User: The target is the KHA domain of the rice potassium channel AKT2.

Target sequence: RVSIYRGHPFVRNRSSEAGKLINLPGTMEEFRIIIEEKLKVDARKTLIMNDEGAEIDSIDVIRDNDKLFIVTEEHMTAVASMDSVSGS

Starting minibinder: SEEARGRRIVRELRRVVRQLKRRARRPSRRLLRIVRSQRNIIRFFRRRMAGIPELVAQLEELIAELEELIAELEALIAAMEQ

Modelled complex:
């Protein structure tokens, strides 16, 4: 199981959008379908990051209980909040 | 148009890079992670703008600037941990 979040891992106020717990599928194609269904975004226009900001481009590197951030175009230019991520 | 949108995005990303350079006065592992994540974001836009060579070249410049910043932060943080 993994948690997916719409937004940048380092933009402040991550708690304003609760994560969604999903069962990890076997392929990235299946994962992008789930992302589109659960988060209502165009997964082709998103960047998937972990909580350290590393890009995730393969299902095989995702571990159980990982937090995955689905970064949309709007979030990709919102740098002004990056240094205020809550310690929660 | 896609070119006009792309030019706006590159302008915003350049502003972000300048802000990160200013923050590097206080190096930290957190800042290093932020800078690395910003490099990944700029690489994402480079992929999306592959059909616009002028914008690709500008994004490559920003990536190079972040790579230099990453190297500087890595060196400063390593020195602090000794």
């Amino acid at each position: 199981r993994v948690s997916i979040y719409r937004g940048h891992p380092f933009v402040r106020n991550r708690s304003s959008e609760a994560g969604k717990l999903i069962n990890l599928p076997g392929t990235m194609e299946e994962f992008r379908i789930i992302i589109e269904e659960k988060l209502k975004v165009d997964a082709r226009k998103t960047l998937i990051m972990n909580d350290e900001g590393a890009e995730i481009d393969s299902i095989d590197v995702i571990r159980d209980n990982d937090k995955l951030f689905i970064v949309t175009e709007e979030h990709m230019t919102a740098v002004a909040s990056m240094d205020s991520v809550s310690g929660s | 148009s896609e070119e006009a949108r792309g030019r706006r995005i590159v302008r915003e990303l350049r502003r972000v890079v300048r802000q990160l350079k200013r923050r590097a006065r206080r190096p930290s592992r957190r800042l290093l992670r932020i800078v690395r994540s910003q490099r990944n974001i700029i690489r994402f836009f480079r992929r999306r703008m592959a059909g616009i060579p002028e914008l690709v070249a500008q994004l490559e410049e920003l990536i190079a600037e972040l790579e230099e910043l990453i190297a500087e932060l890595e060196a400063l943080i390593a020195a602090m941990e000794q």

All structures and binding outcomes here are computed, not measured.

The first mutant is R30V, I34Y, R48H. Binder Arg30 touches target Val85, Ile34 touches target Phe10 and Met82, and Arg48 touches target Lys45. These edits would impair recognition. True?

Expert: Not true; predicted recognition stays steady, and the starting design remains the parent. Tyr34 adds contacts with target His8, Val79 and Val85, and His48 hydrogen-bonds to the target backbone. Val30 only grazes the target and a salt bridge disappears elsewhere, so gains may offset losses.

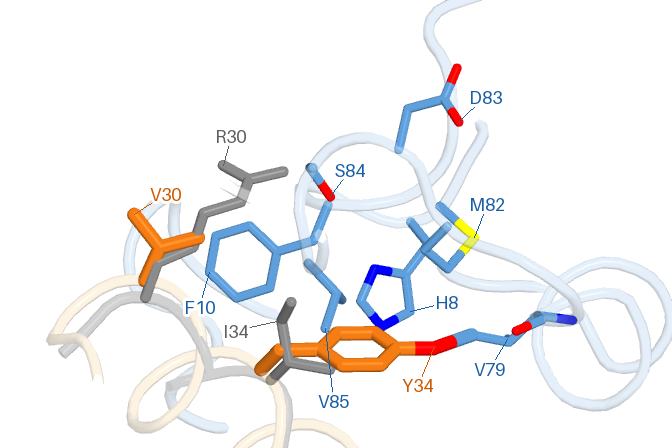
I34Y and R30V near target Phe10, Val79 and Val85, with old side chains gray, new ones orange and target residues blue. Throughout, dashed lines are the polar contacts of just the one model drawn; some don't hold up in repeat predictions, and the text doesn't count them.

User: Q19R with F45L: good idea or bad idea? Gln19 grazes target Ala80; Phe45 rests against target Glu73 and Met76.

Expert: Good idea; predicted affinity rises, making this the parent. Arg19 hydrogen-bonds to the backbone of target Ala80, Leu45 keeps target Met76, and the binder's first helix gains contacts with target Thr77. Either edit could be responsible.

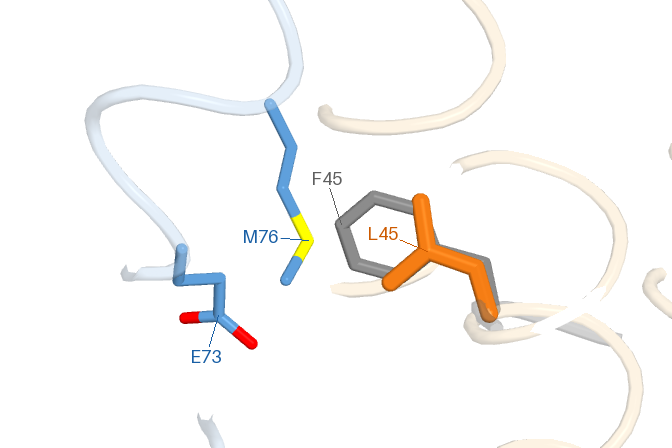
F45L beside target Glu73 and Met76.

User: What is the expected outcome of L13G, R33I, R48W? The old residues touch target Thr77, Phe10 and Lys45, respectively.

Expert: Probably greatly diminished binding, so the parent stays. No reliable binding arrangement emerges. Glycine may destabilize the first helix, or tryptophan may fit poorly.

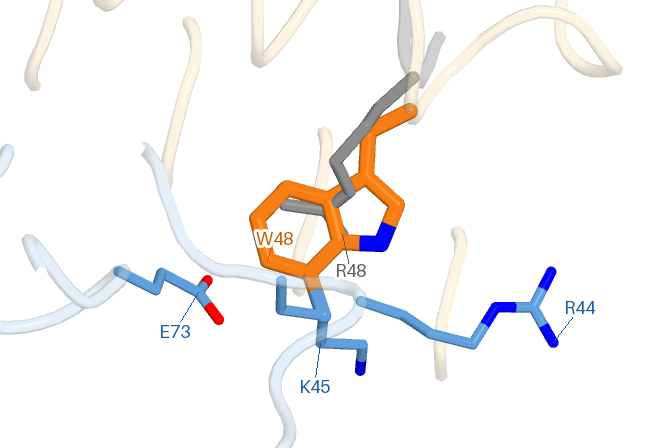
R48W near target Arg44, Lys45 and Glu73.

User: Rate V16A, N40R, Q58E: helps, hurts, or neutral? Val16 touches target Thr77, Asn40 hydrogen-bonds to the backbone of target Gly53, and Gln58 has no lasting contact.

Expert: Neutral in the prediction; the parent stays. Ala16 and Arg40 preserve those contacts, and Arg40 also reaches target Met49 and Glu55. Binder Arg19 and Ile34 lose contacts, perhaps cancelling that gain.

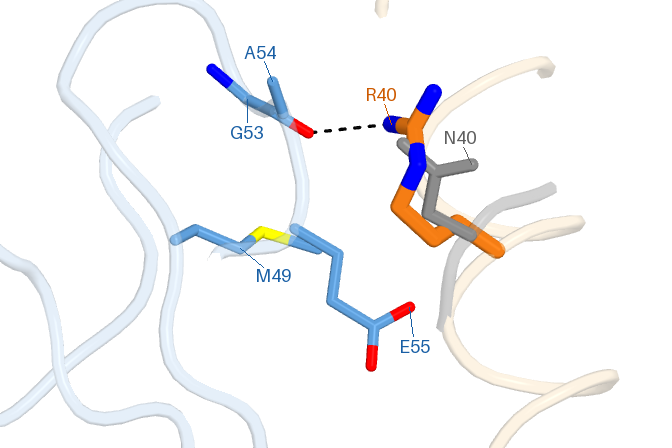
N40R near target Met49, Gly53 and Glu55.

User: V16W, R23L, R33L replace residues touching target Thr77, Met82 and Phe10, respectively. Recognition would suffer. True?

Expert: Not true; modelled recognition holds, and the parent is kept. Trp16 spreads along target Val79 through Asp83, Leu23 meets target Val85, and Leu33 retains target Phe10. The broader contact brings no evident net benefit.

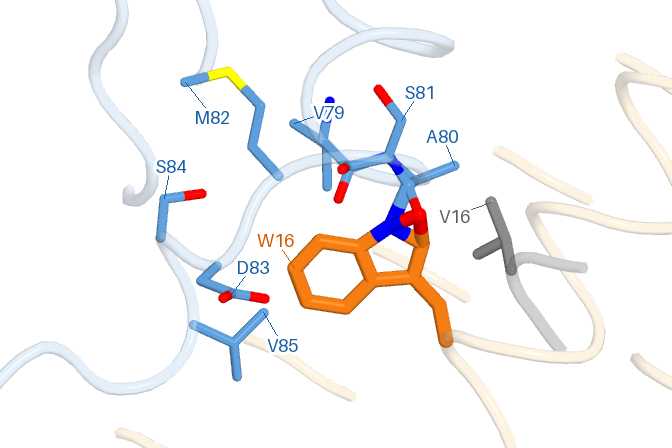
V16W beside target Val79 through Val85.

User: N40R with I41V: good or bad for binding? Asn40 bonds to target Gly53; Ile41, on the second helix, sits against target Leu47, Met49 and Met76.

Expert: Bad; predicted binding drops, so neither edit is kept. Arg40 again broadens its contacts, but Val41 retains only target Met76. Since N40R appears in a neutral mutant, the likelier cause is the shorter valine underfilling this hydrophobic patch.

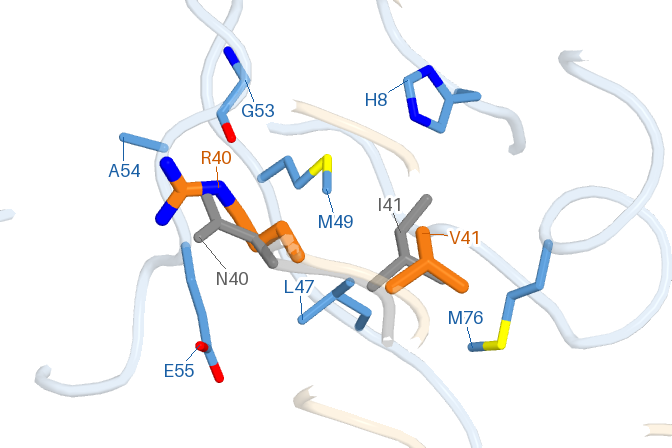
N40R and I41V near target Leu47, Met49, Glu55 and Met76.

User: What outcome is expected from R23A, I42M, E60D? Arg23 touches target Met82; the others make no consistent contact.

Expert: Probably improved binding, and this becomes the parent. Ala23 and binder Arg19 now meet target Val85, while Met42 and Asp60 stay off the interface. A smaller residue 23 may let the target settle better, though the contacts don't single out an edit.

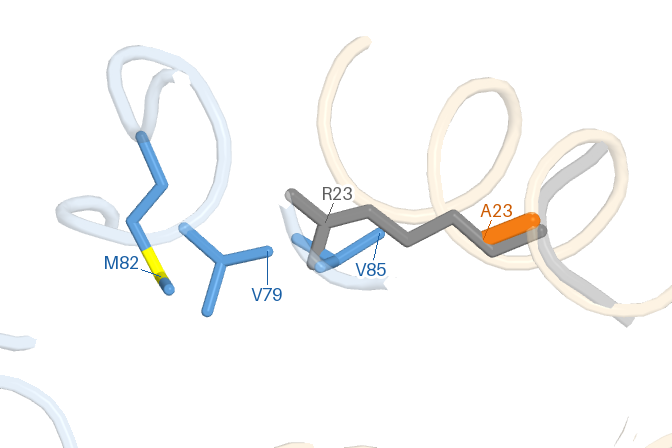
R23A near target Val79, Met82 and Val85.

User: Does R19W, S28L, R47S help, hurt, or neither? Arg19 hydrogen-bonds to the target backbone at Val79, Ala80 and Met82, loop residue Ser28 brushes target Gly87, and Arg47 pairs with target Glu55.

Expert: It hurts predicted binding badly, leaving no dependable complex; the parent stands. Losing both arginines' polar interactions is a plausible cause, as is tryptophan's bulk.

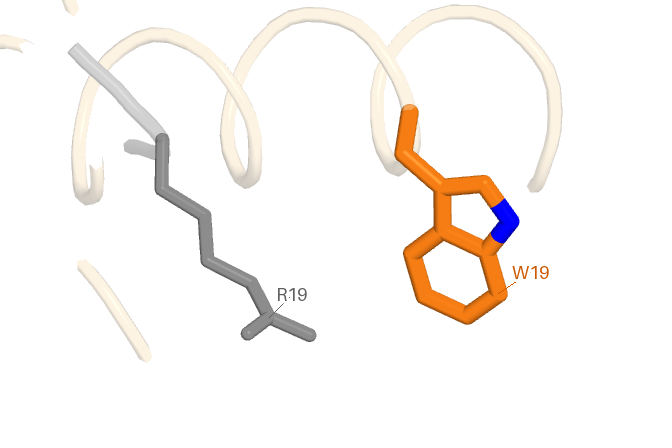
R19W with the old binder overlaid on the new pose and no target residue near enough to draw.

User: Ile34 touches target Phe10, and Gln38 hydrogen-bonds to the backbone of target Met76. I34S with Q38I would impair recognition. True?

Expert: True; predicted recognition is severely impaired, and the parent stays. The binder's placement becomes uncertain. Serine offers the aromatic ring little hydrophobic surface, and isoleucine's side chain cannot hydrogen-bond, so both may contribute.

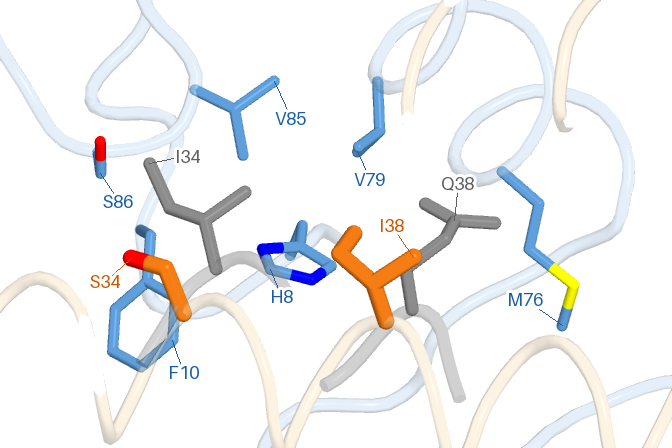
I34S and Q38I near target Phe10, Met76 and Val79.

User: I9H, L13Q, F44V: good idea or bad? Ile9 touches target Glu73, Leu13 touches target Thr77, and Phe44 covers target Lys45, Thr46, Leu47 and Met76.

Expert: Neither, really. Computed binding holds steady, leaving the parent in place. His9 keeps target Glu73, Gln13 bonds to the backbone of target Met76, and Val44 meets target Leu47 and Glu55. New hydrogen bonds may compensate for the lost ring.

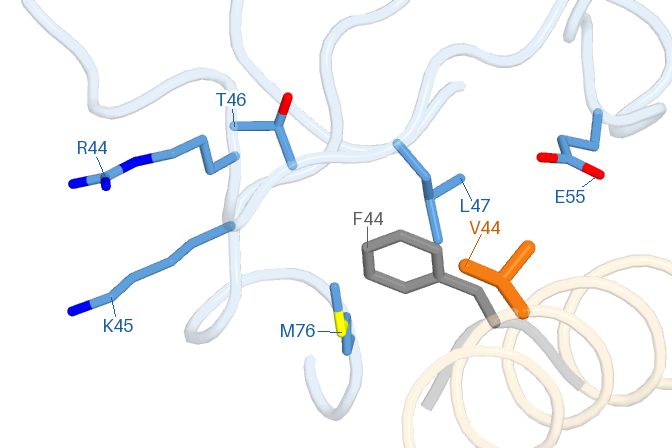
F44V near target Lys45, Leu47 and Glu55.

User: What is expected of R5K with I41F? Arg5 forms a salt bridge with target Glu73; Ile41 contacts target Leu47, Met49 and Met76.

Expert: Probably much weaker binding, with no trustworthy pose, so the parent remains. Lysine preserves the charge, which casts suspicion on phenylalanine, whose ring may be too large for this patch.

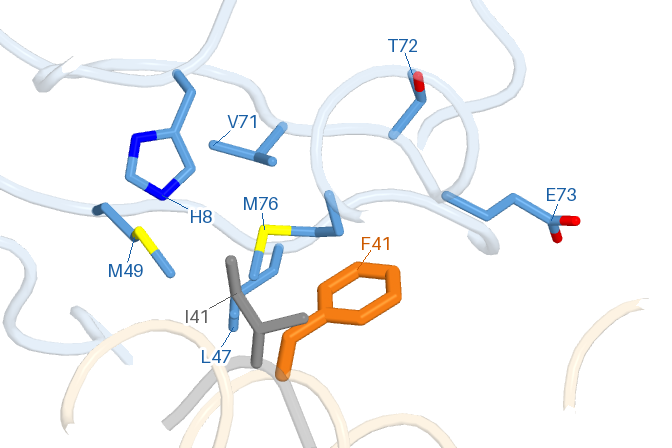
I41F near target Leu47, Met49 and Met76.

User: Rate A23R, Q38F, N40R: helps, hurts, or neutral? Ala23 touches target Val85; Gln38 and Asn40 bond to the target backbone at Met76 and Gly53, respectively.

Expert: Hurts greatly in the prediction; the parent stays. No convincing complex forms. Both arginines are tolerated in earlier designs, so the likeliest culprit is Phe38, which trades a hydrogen bond for bulk.

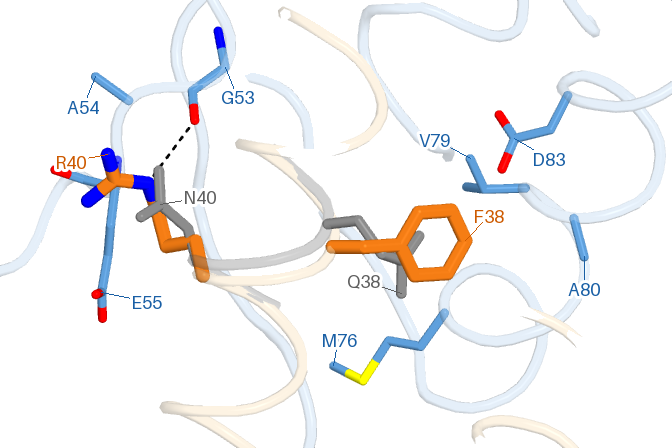
N40R and Q38F near target Gly53, Glu55 and Met76.

User: Arg19 bonds to the target backbone around Ala80, Leu45 touches target Met76, and Arg48 touches target Lys45. R19Q, L45Y, R48Q would impair recognition. True?

Expert: Not true; predicted recognition improves, and this becomes the parent. Gln19 only skims the target, but Tyr45 keeps target Met76, which binder Ile9 and Leu13 now also touch. Gln48 bonds to the backbone of target Arg44. Fuller burial of the methionine and less positive charge beside target Lys45 may both help.

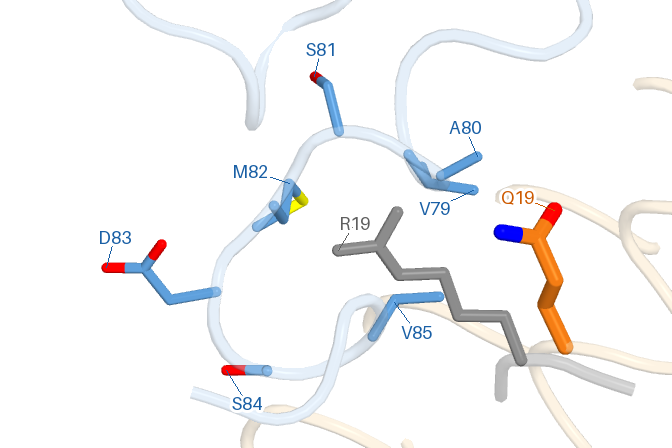
R19Q near target Ala80, Met82 and Val85.

User: R33W, Y45Q, Q48W: good or bad idea? Arg33 contacts target Phe10 and Glu52, Tyr45 touches target Met76, and Gln48 bonds to target Arg44.

Expert: Bad idea; predicted binding drops sharply, and the parent is retained. The pose is too uncertain to read contacts from. Trp48 again accompanies a large loss, though removing Arg33's salt bridge or Tyr45's ring could also matter.

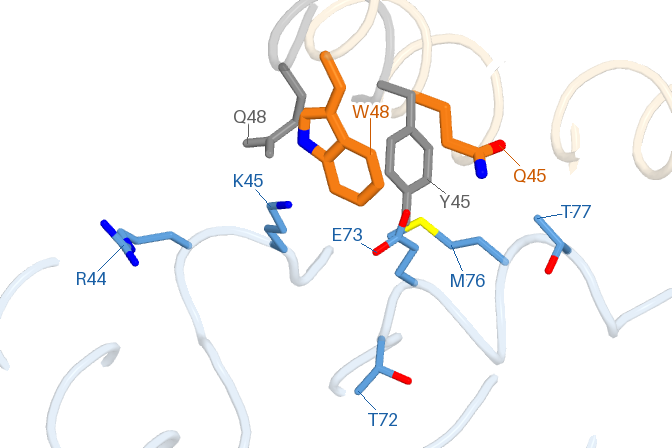
Q48W and Y45Q near target Arg44, Lys45 and Met76.

User: What is the expected outcome of I9W, E12I, Q19L? Ile9 touches target Glu73 and Met76, Glu12 touches target Met76, and Gln19 grazes target Ala80 and Val85.

Expert: Probably unchanged binding, so the parent stays. Trp9 adds target Thr77, while Ile12 and Leu19 make only glancing contact, perhaps too little for their hydrophobicity to pay off.

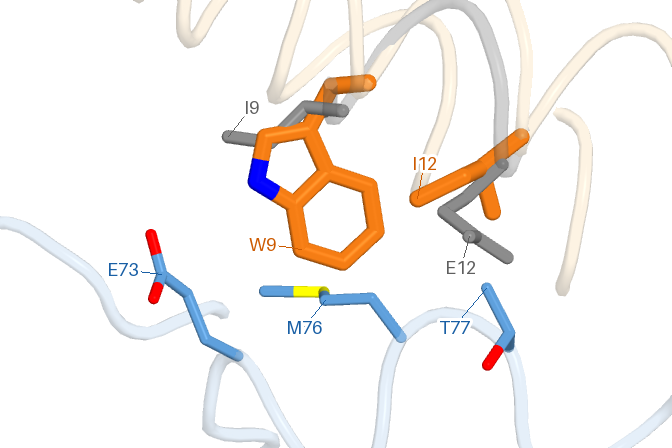
I9W and E12I near target Glu73, Met76 and Thr77.

User: Which design is best overall, and what does this target want?

Expert: The current parent, predicted to bind far better than the start, carries R23A, I42M, F45Y, R48Q and E60D: SEEARGRRIVRELRRVVRQLKRAARRPSRRLLRIVRSQRNIMRFYRRQMAGIPELVAQLDELIAELEELIAELEALIAAMEQ

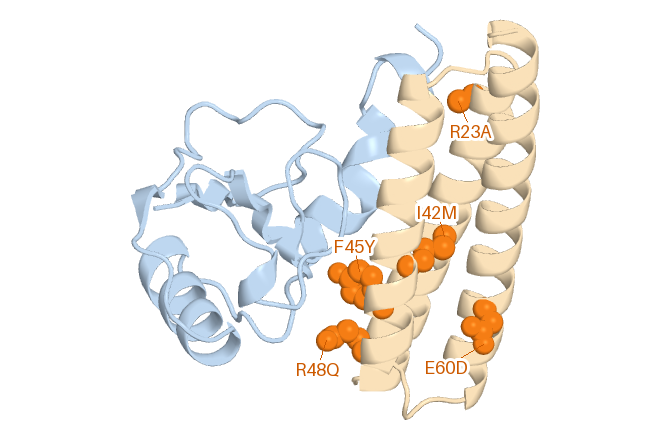
The final complex, with the target pale blue, the binder pale orange and side chains that differ from the start as orange spheres.

The predictions favor an interface carried mainly by the binder's second helix. Ile41 fits target Leu47, Met49 and Met76, isoleucine or tyrosine at 34 covers target Phe10, and tyrosine or leucine at 45 meets target Met76. Around this hydrophobic core, binder Gln38, Asn40 and Gln48 hydrogen-bond to the target backbone, while Arg33 and Arg47 pair with target Glu52 and Glu55. On the first helix, alanine suits position 23, and positions 9, 12 and 16 tolerate variety.

The apparent changes to avoid, all inferred from combined edits, are shrinking or enlarging binder Ile41, making Gln38 hydrophobic, and placing serine at 34, glycine at 13, or tryptophan at 19 or 48.